Side-chain swaps in a minibinder against a YCII-related protein

The target is a YCII-related domain-containing protein from Alphaproteobacteria.

Target sequence: MTDTSATTSATKAGLGEREPQYLCVCISNEVKPAPKIARSRDEVHAEHVAFLQDLFDRGILFGSGPKVEASGERHGGAVYIMQGVTLAEAKEIAAKEPNIREGLRDVTVHPWRRMWFGG

Starting minibinder: SDDEKIERIVRKLFKGLASESNINTAVQVAKIAYKRVLKEMGKKLSEDEIVKAFKEAKKLAGDWESLFVKFYQIVIRRYVLGQ

Here is the predicted structure of the unmutated complex.
């Protein structure tokens, strides 16, 4: 007897589900004013590159890139989209991103269901 | 040290070709890739292997950020994932 089994399954199936149509969109912005950190910004940036590439090679990263101005120049911060993970896992992964871990960027994580794609 | 070797290699490769910030980032990406290959595979990447990967990445990249990404991807896929 488990009165939570069906409810738990339906709740989990409705959010953060691992099926291909369920994504977690991470929106990251630079913290202003920029906090002073002990580490080199170039070192943190290189760790960010490695972090996202490792997620990509594990199949977790559906897509990512910097936010840009209408001119095409970088605005600061990024969007990255995770697949195959629950919402809780996406939040844990996002918290480990080097810029977020150092306090240089914040992040919000949004469950999202893809429905319309270009192409 | 291995860090000093990698820094010398990368700074020599990009001397006069990039901003100090871009060279510094390239150095750090190379160090991270080197350490991961060493840790996971027991292999110390040679100067030739590092330079070759940067040159290959440059052919695929349209800007510095793309170059960092492609370099790391090439190194890890080739020397850790066996691709």
């Amino acid at each position: 007897m488990t009165d939570t089994s069906a409810t738990t399954s339906a709740t989990k199936a409705g959010l953060g589900e691992r099926e291909p149509q369920y994504l977690c969109v991470c929106i990251s912005n630079e913290v202003k004013p920029a906090p002073k950190i002990a580490r080199s910004r170039d070192e943190v940036h290189a760790e960010h590159v490695a972090f996202l590439q490792d997620l990509f090679d594990r199949g977790i990263l559906f897509g990512s890139g910097p936010k840009v101005e209408a001119s095409g120049e970088r605005h600061g911060g990024a969007v990255y989209i995770m697949q195959g993970v629950t919402l809780a896992e996406a939040k844990e992964i996002a918290a480990k991103e080097p810029n977020i871990r150092e306090g240089l960027r914040d992040v919000t994580v949004h469950p999202w269901r893809r429905m319309w794609f270009g192409g | 040290s291995d860090d000093e070797k990698i820094e010398r290699i990368v700074r020599k490769l990009f001397k006069g070709l990039a901003s100090e910030s871009n060279i510094n980032t390239a150095v750090q990406v190379a160090k991270i890739a080197y350490k991961r290959v060493l840790k996971e595979m027991g292999k110390k990447l040679s100067e030739d292997e590092i330079v070759k990967a940067f040159k290959e990445a440059k052919k695929l990249a349209g800007d510095w950020e793309s170059l960092f990404v492609k370099f790391y991807q090439i190194v890890i896929r080739r020397y850790v994932l066996g691709q």

All structures and binding effects described here are predicted by computation rather than measured.

1. We begin with Ser21→Asp + Gln73→Asn. Ser21, in binder helix 2, hydrogen-bonds to target Asp42, while Gln73, in helix 4, rests against target Gln53. The double mutant should bind the target far less avidly than the parent sequence, here the starting design. No reliable bound structure emerges. Asp21 may repel Asp42, and the shorter Asn73 may not reach its partner, but this trial cannot separate the two.

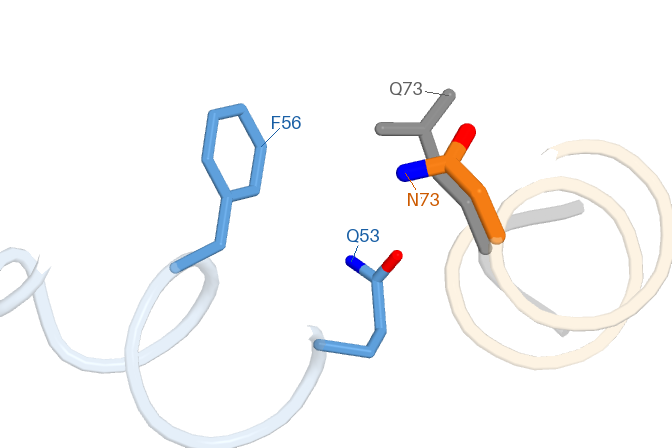
Gln73→Asn beside target Gln53 and Phe56, with the old side chain in gray, the new one in orange and target residues in blue. Dashes in these pictures mark polar contacts in a single prediction; the discussion ignores those that don't recur across predictions.

2. Gln73→Val alters only the binder residue that meets target Gln53. If this swap is engineered into the binder, the target is predicted to find it a much looser partner. The complex cannot be modelled with confidence. Valine is short, nonpolar and branched close to the backbone, so it probably cannot imitate glutamine's long, polar side chain.

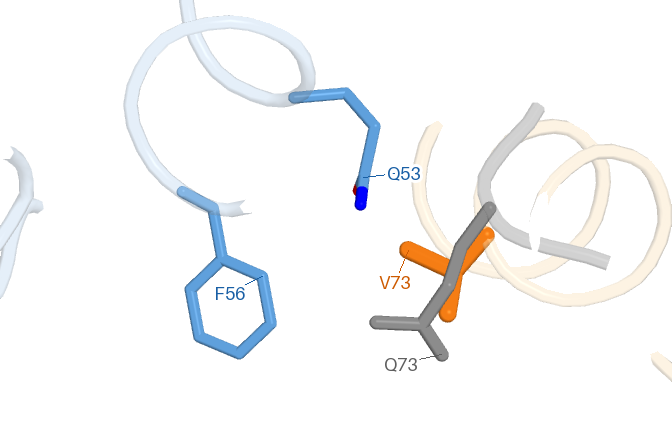
Gln73→Val with target Gln53 and Phe56.

3. Next is Gln28→Asn + Leu81→Lys. Binder Gln28, in helix 2, lies against target Glu43, and Leu81, near the end of helix 4, just grazes target Asp57. The variant's predicted grip neither tightens nor loosens appreciably, and the parent sequence stays. Both contacts persist much as before. Lys81 forms no salt bridge with Asp57: opposite charges near each other do not necessarily pair.

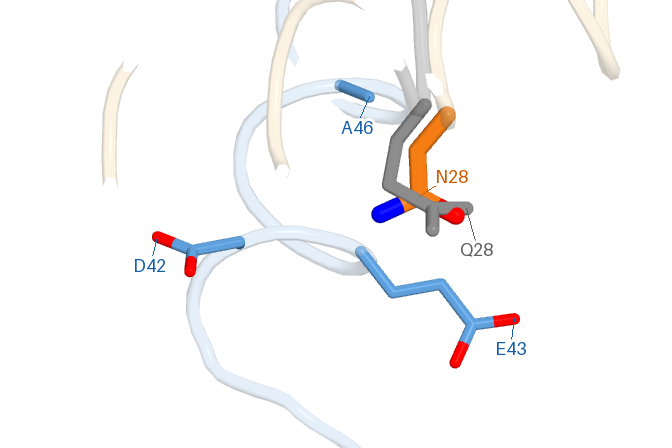
Gln28→Asn with target Asp42, Glu43 and Ala46.

4. Lys59→Arg changes a residue in binder helix 3 that has no lasting contact with the target. The mutant should bind more avidly than the parent sequence, and Arg59 is carried forward. The arginine makes no lasting contact either, so the interface does not explain the gain. An effect on the binder's own fold is one possibility.

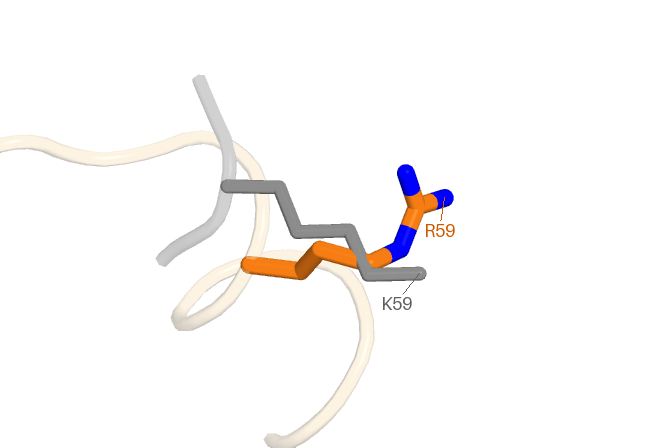
Lys59→Arg, with no target residue near enough to draw.

5. Gln28→Phe + Tyr72→His involves both binding helices. Binder Gln28 touches target Glu43; Tyr72, in helix 4, lies across target Ala50, Gln53 and Asp54 and hydrogen-bonds to Asp54. With these swaps, the target is expected to find the binder a looser partner. Phe28 spreads over target Ser40, Asp42 and Glu43, while His72 touches Val49, Ala50 and Gln53 but misses Asp54. The salt bridge to target Asp57 also passes from binder Arg77 to Arg36. Losing the tyrosine's hydrogen bond is a plausible cost, though Phe28 may contribute.

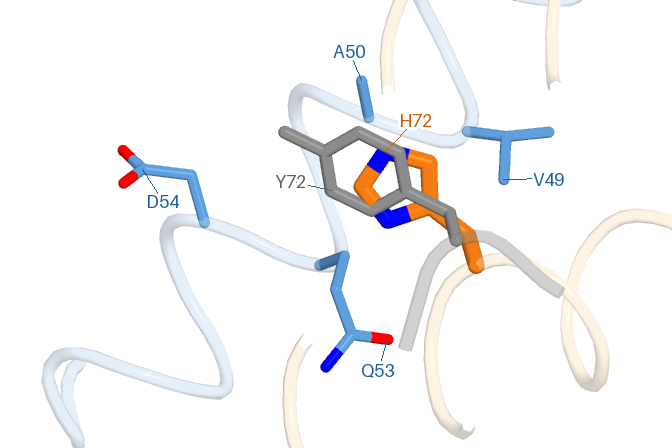
Tyr72→His with target Val49, Ala50, Gln53 and Asp54.

6. Consider Arg36→Pro + Leu81→Pro. Arg36, in binder helix 2, forms a salt bridge with target Asp54, and Leu81 now leans on target Asp57. The modelled grip of this variant loosens greatly, and no dependable binding arrangement is found. Proline lacks the backbone NH that helices use for hydrogen bonding, so either swap could distort its helix. Pro36 also removes the charge facing Asp54.

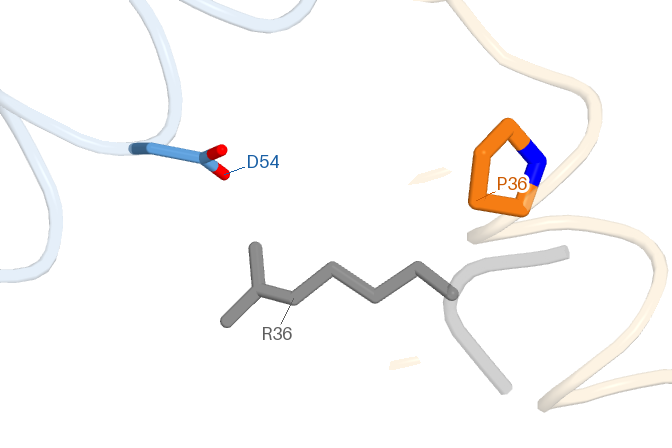
Arg36→Pro near target Asp54, with the variant overlaid on the parent's pose.

7. In Val29→Gln + Gln73→Arg, the outgoing binder residues are Val29 of helix 2, which sits against target Ala46, and Gln73, the neighbor of target Gln53. The mutant should bind far less avidly than the parent sequence. Its placement on the target is uncertain. A polar amide may suit the nonpolar spot at Ala46 poorly, and arginine brings extra bulk and charge to position 73; either could be responsible.

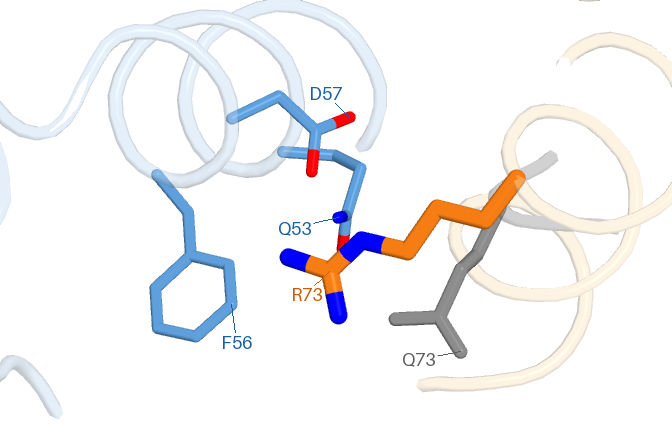
Gln73→Arg near target Gln53, Phe56 and Asp57, overlaid on the parent's pose.

8. Val29→Leu adds a carbon to the binder side chain that touches target Ala46. If it is introduced, the target is predicted to find the binder a tighter partner, and Leu29 joins the parent sequence. Leucine keeps the Ala46 contact and also reaches target Val49, although binder Thr25 loses its hydrogen bond to target Asp42. Fuller coverage of the nonpolar patch, perhaps helped by leucine's preference for helices, seems to outweigh that loss.

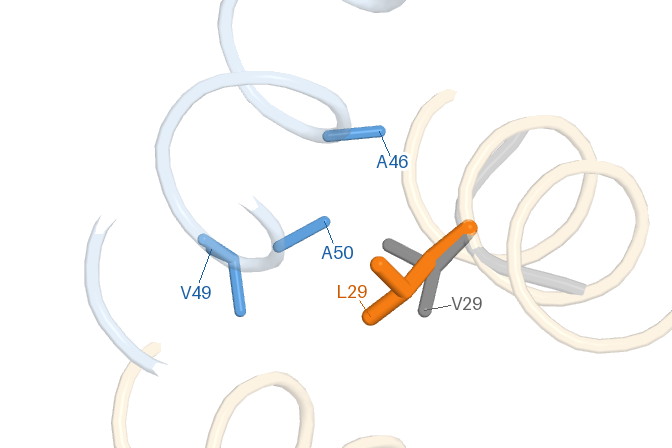
Val29→Leu with target Ala46, Val49 and Ala50.

9. Asn22→Asp puts a negative charge in binder helix 2, at a position with no persistent target contact. The predicted grip loosens sharply. Asp22 also stays clear of the target, so direct contacts offer no explanation. Longer-range repulsion is conceivable, since the adjacent binder residue, Ser21, binds the acidic target Asp42.

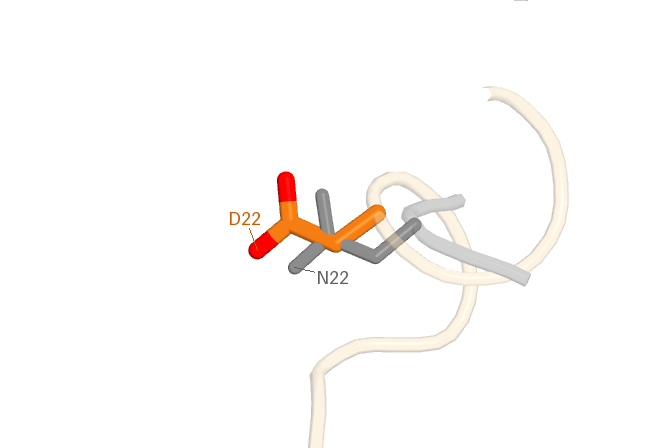
Asn22→Asp, with no target residue within drawing range.

10. Phe68→Tyr adds a hydroxyl to the ring in binder helix 4 that lies against target His45 and Val49. The mutant should bind less avidly than the parent sequence. Tyr68 keeps both contacts, binder Thr25 regains its hydrogen bond to target Asp42, and binder Glu65 gains a salt bridge with target Arg74. These contacts do not account for the decline. Perhaps the hydroxyl sheds water without finding a partner; in any case, added polar contacts do not guarantee a better design.

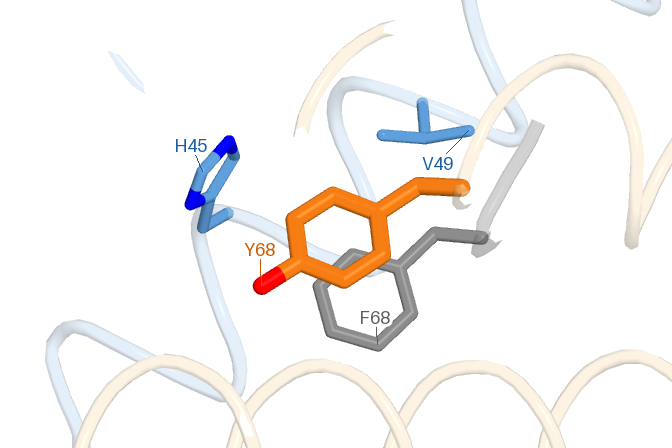
Phe68→Tyr with target His45 and Val49.

11. Ala33→Leu + Met41→Lys changes residues in binder helix 2 that make no regular contact with the target. With these swaps built in, the target is expected to find the binder a far looser partner. No trustworthy complex is obtained, and no direct contact explains why. A larger residue at 33 or a charge at 41 might disturb the packing of the binder's own helices.

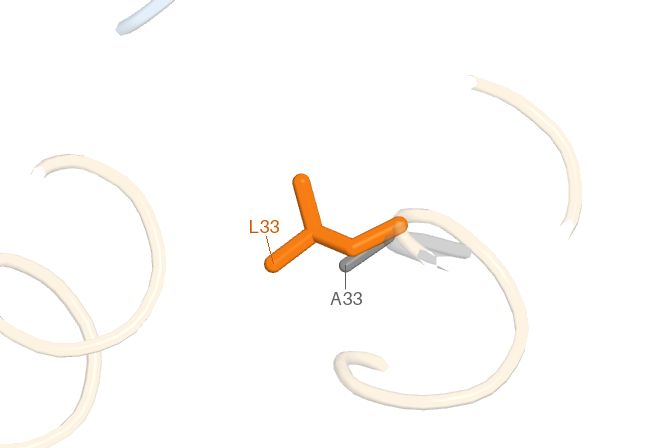
Ala33→Leu, with no target residue close enough to show.

12. Gln73→Ile returns to the binder position opposite target Gln53. The variant's computed grip loosens greatly, and its docking is unresolved. Isoleucine is larger than valine yet fares similarly, so added nonpolar bulk is apparently no remedy. Both residues branch near the backbone and lack glutamine's amide, and either feature could matter.

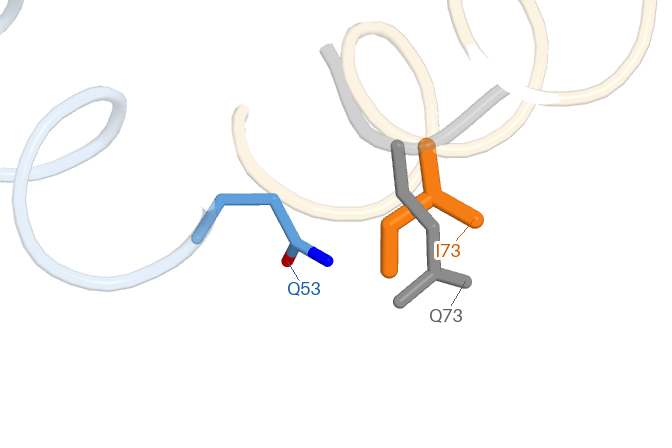
Gln73→Ile with target Gln53.

13. Now take Gln28→Ala + Arg36→Lys, both in binder helix 2. Gln28 touches target Glu43, and Arg36 pairs with target Asp54. The mutant should bind more avidly than the parent sequence, and both swaps are carried forward. Ala28 still touches Glu43 and Lys36 preserves the salt bridge, so the contacts do not reveal the source of the gain. Alanine may steady the helix, but neither swap is tested alone.

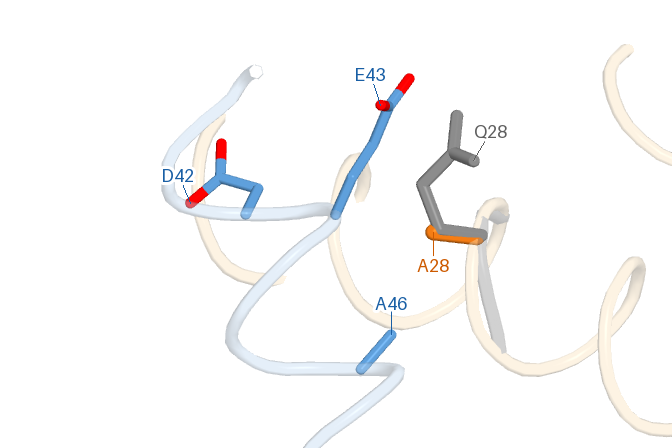
Gln28→Ala with target Asp42, Glu43 and Ala46.

14. Tyr72→Arg replaces the binder ring that spans target Ala50, Gln53 and Asp54 and hydrogen-bonds to the last of these. If arginine is placed here, the target is predicted to find the binder a much looser partner. No convincing bound structure results. Arginine could in principle pair with Asp54, but its flexible chain probably cannot replace the ring's broad packing surface.

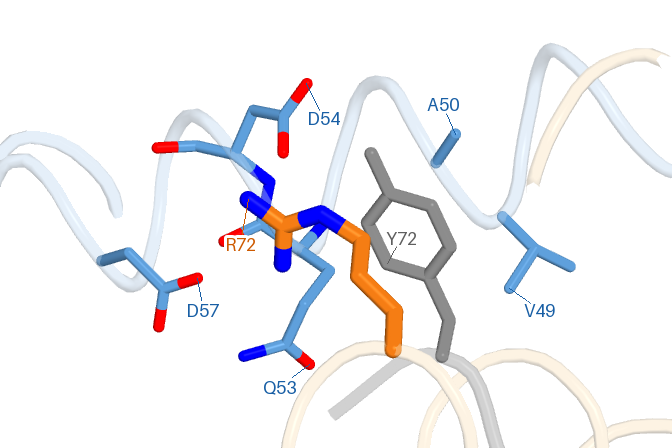
Tyr72→Arg near target Val49, Ala50, Gln53, Asp54 and Asp57, overlaid on the parent's pose.

15. Leu29→Asp changes the binder residue covering target Ala46 and Val49. The modelled grip loosens drastically, and the binder has no well-defined position on the target. Burying a carboxylate against nonpolar side chains is costly, and nearby target acids such as Glu43 and Glu47 may add repulsion. This fits the earlier preference for leucine over valine.

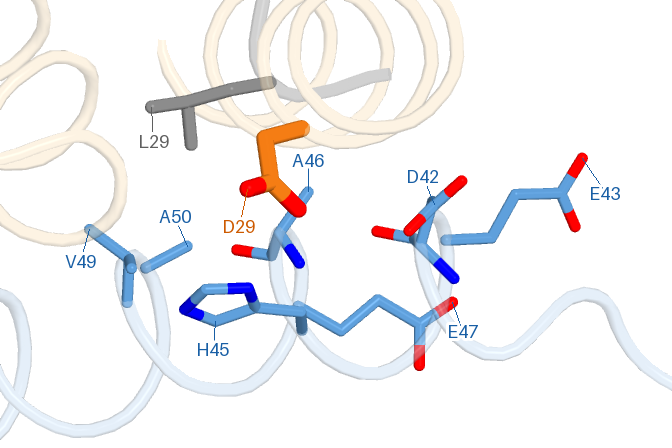
Leu29→Asp near target Ala46, Val49 and their neighbors, overlaid on the parent's pose.

16. Tyr72→Ala trims to a methyl group the binder side chain that contacts target Ala50, Gln53 and Asp54. The mutant should bind far less avidly than the parent sequence. The prediction settles on no credible complex. Alanine supplies neither the ring nor the hydroxyl, and together with the arginine result this suggests that tyrosine is an anchor of the interface.

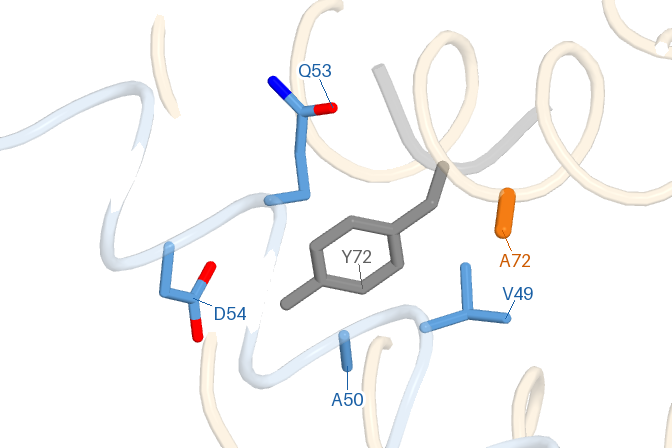
Tyr72→Ala near target Val49, Ala50, Gln53 and Asp54, overlaid on the parent's pose.

17. Ala28→Arg + Leu29→Val alters adjacent binder residues: Ala28 touches target Glu43, and Leu29 touches Ala46 and Val49. With this pair, the target is expected to find the binder a much looser partner. The bound arrangement becomes uncertain. Valine presumably gives up the reach to Val49, but earlier designs dock with Val29, so Arg28 is also suspect despite the acidic residues facing it. The trial does not isolate its effect.

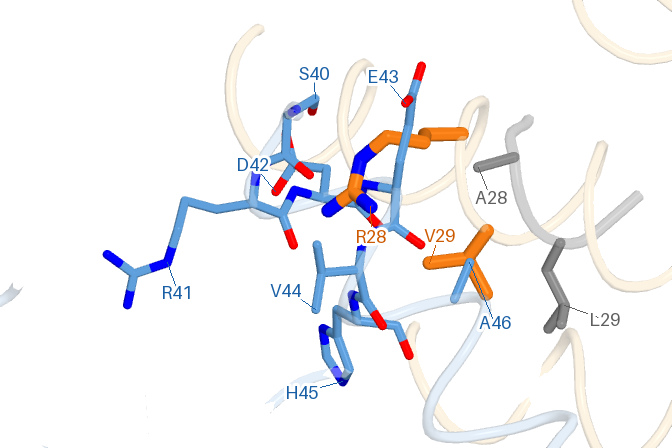
Ala28→Arg + Leu29→Val near target residues Ser40 to Ala46, overlaid on the parent's pose.

18. Glu65→Asn + Gln73→Leu falls within binder helix 4. Glu65 rests on target His45 and hydrogen-bonds to it, while Gln73 meets target Gln53. The predicted grip loosens severely, leaving no reliable model of the complex. The shorter, neutral Asn65 may miss His45, and Leu73, like valine and isoleucine, lacks the amide. Their separate effects are unknown.

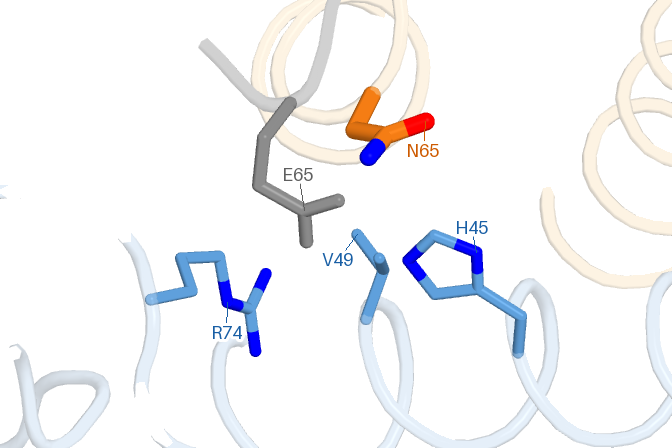
Glu65→Asn near target His45, Val49 and Arg74, overlaid on the parent's pose.

19. Phe68→His + Tyr72→Phe changes aromatic residues in binder helix 4. Phe68 contacts target His45 and Val49; Tyr72 contacts Ala50, Gln53 and Asp54. The mutant should bind far less avidly than the parent sequence. His68 no longer holds the target, Phe72 keeps Ala50 and Gln53 but loses Asp54, and binder Glu65 loses its hydrogen bond to His45. Binder Ile32 now reaches target Ala50, Val69 reaches Val49, and Gln73 hydrogen-bonds to Gln53. These additions apparently cannot offset a smaller, more polar ring at 68 combined with the missing hydroxyl at 72.

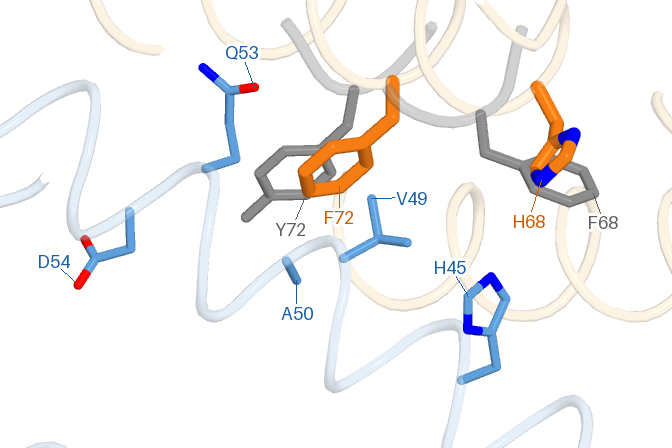
Phe68→His + Tyr72→Phe with target His45, Val49, Ala50, Gln53 and Asp54.

The best design overall comes from trial 13 and carries Gln28→Ala + Val29→Leu + Arg36→Lys + Lys59→Arg. Its interface is modelled with confidence, and it is predicted to bind far better than the starting design.

Final sequence: SDDEKIERIVRKLFKGLASESNINTAVALAKIAYKKVLKEMGKKLSEDEIVKAFKEAKRLAGDWESLFVKFYQIVIRRYVLGQ

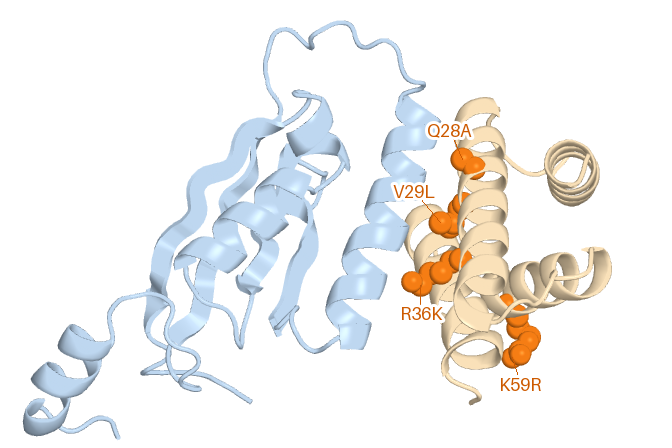
The final complex, with the target in pale blue, the binder in pale orange and side chains that differ from the start as orange spheres.

For this target, the predictions favor binder helices 2 and 4 lying against the helical stretch from Asp42 to Asp54. Its nonpolar center calls for nonpolar side chains: leucine at binder position 29 over target Ala46 and Val49, and phenylalanine at 68 against His45 and Val49. Binder Thr25 and Ile32 add packing around Ala46, though neither is varied here. Position 72 favors tyrosine, whose ring covers target Ala50 and Gln53 while its hydroxyl can bond to Asp54. Position 73 favors glutamine opposite target Gln53.

Around this center, the best design uses polar partners: binder Ser21 and Asn24 for target Asp42, Glu65 for His45, and Lys36 for Asp54. Alanine suffices at binder position 28, and arginine is favored at 59 for reasons the contacts leave open.

The predictions argue against aspartate at binder positions 22 and 29, a hydroxyl on the ring at 68, loss of the ring at 72, and valine or isoleucine at 73. Helical prolines, aspartate at 21, arginine at 28, and the swaps at 33, 41 and 65 also deserve caution, although each is seen only alongside another change.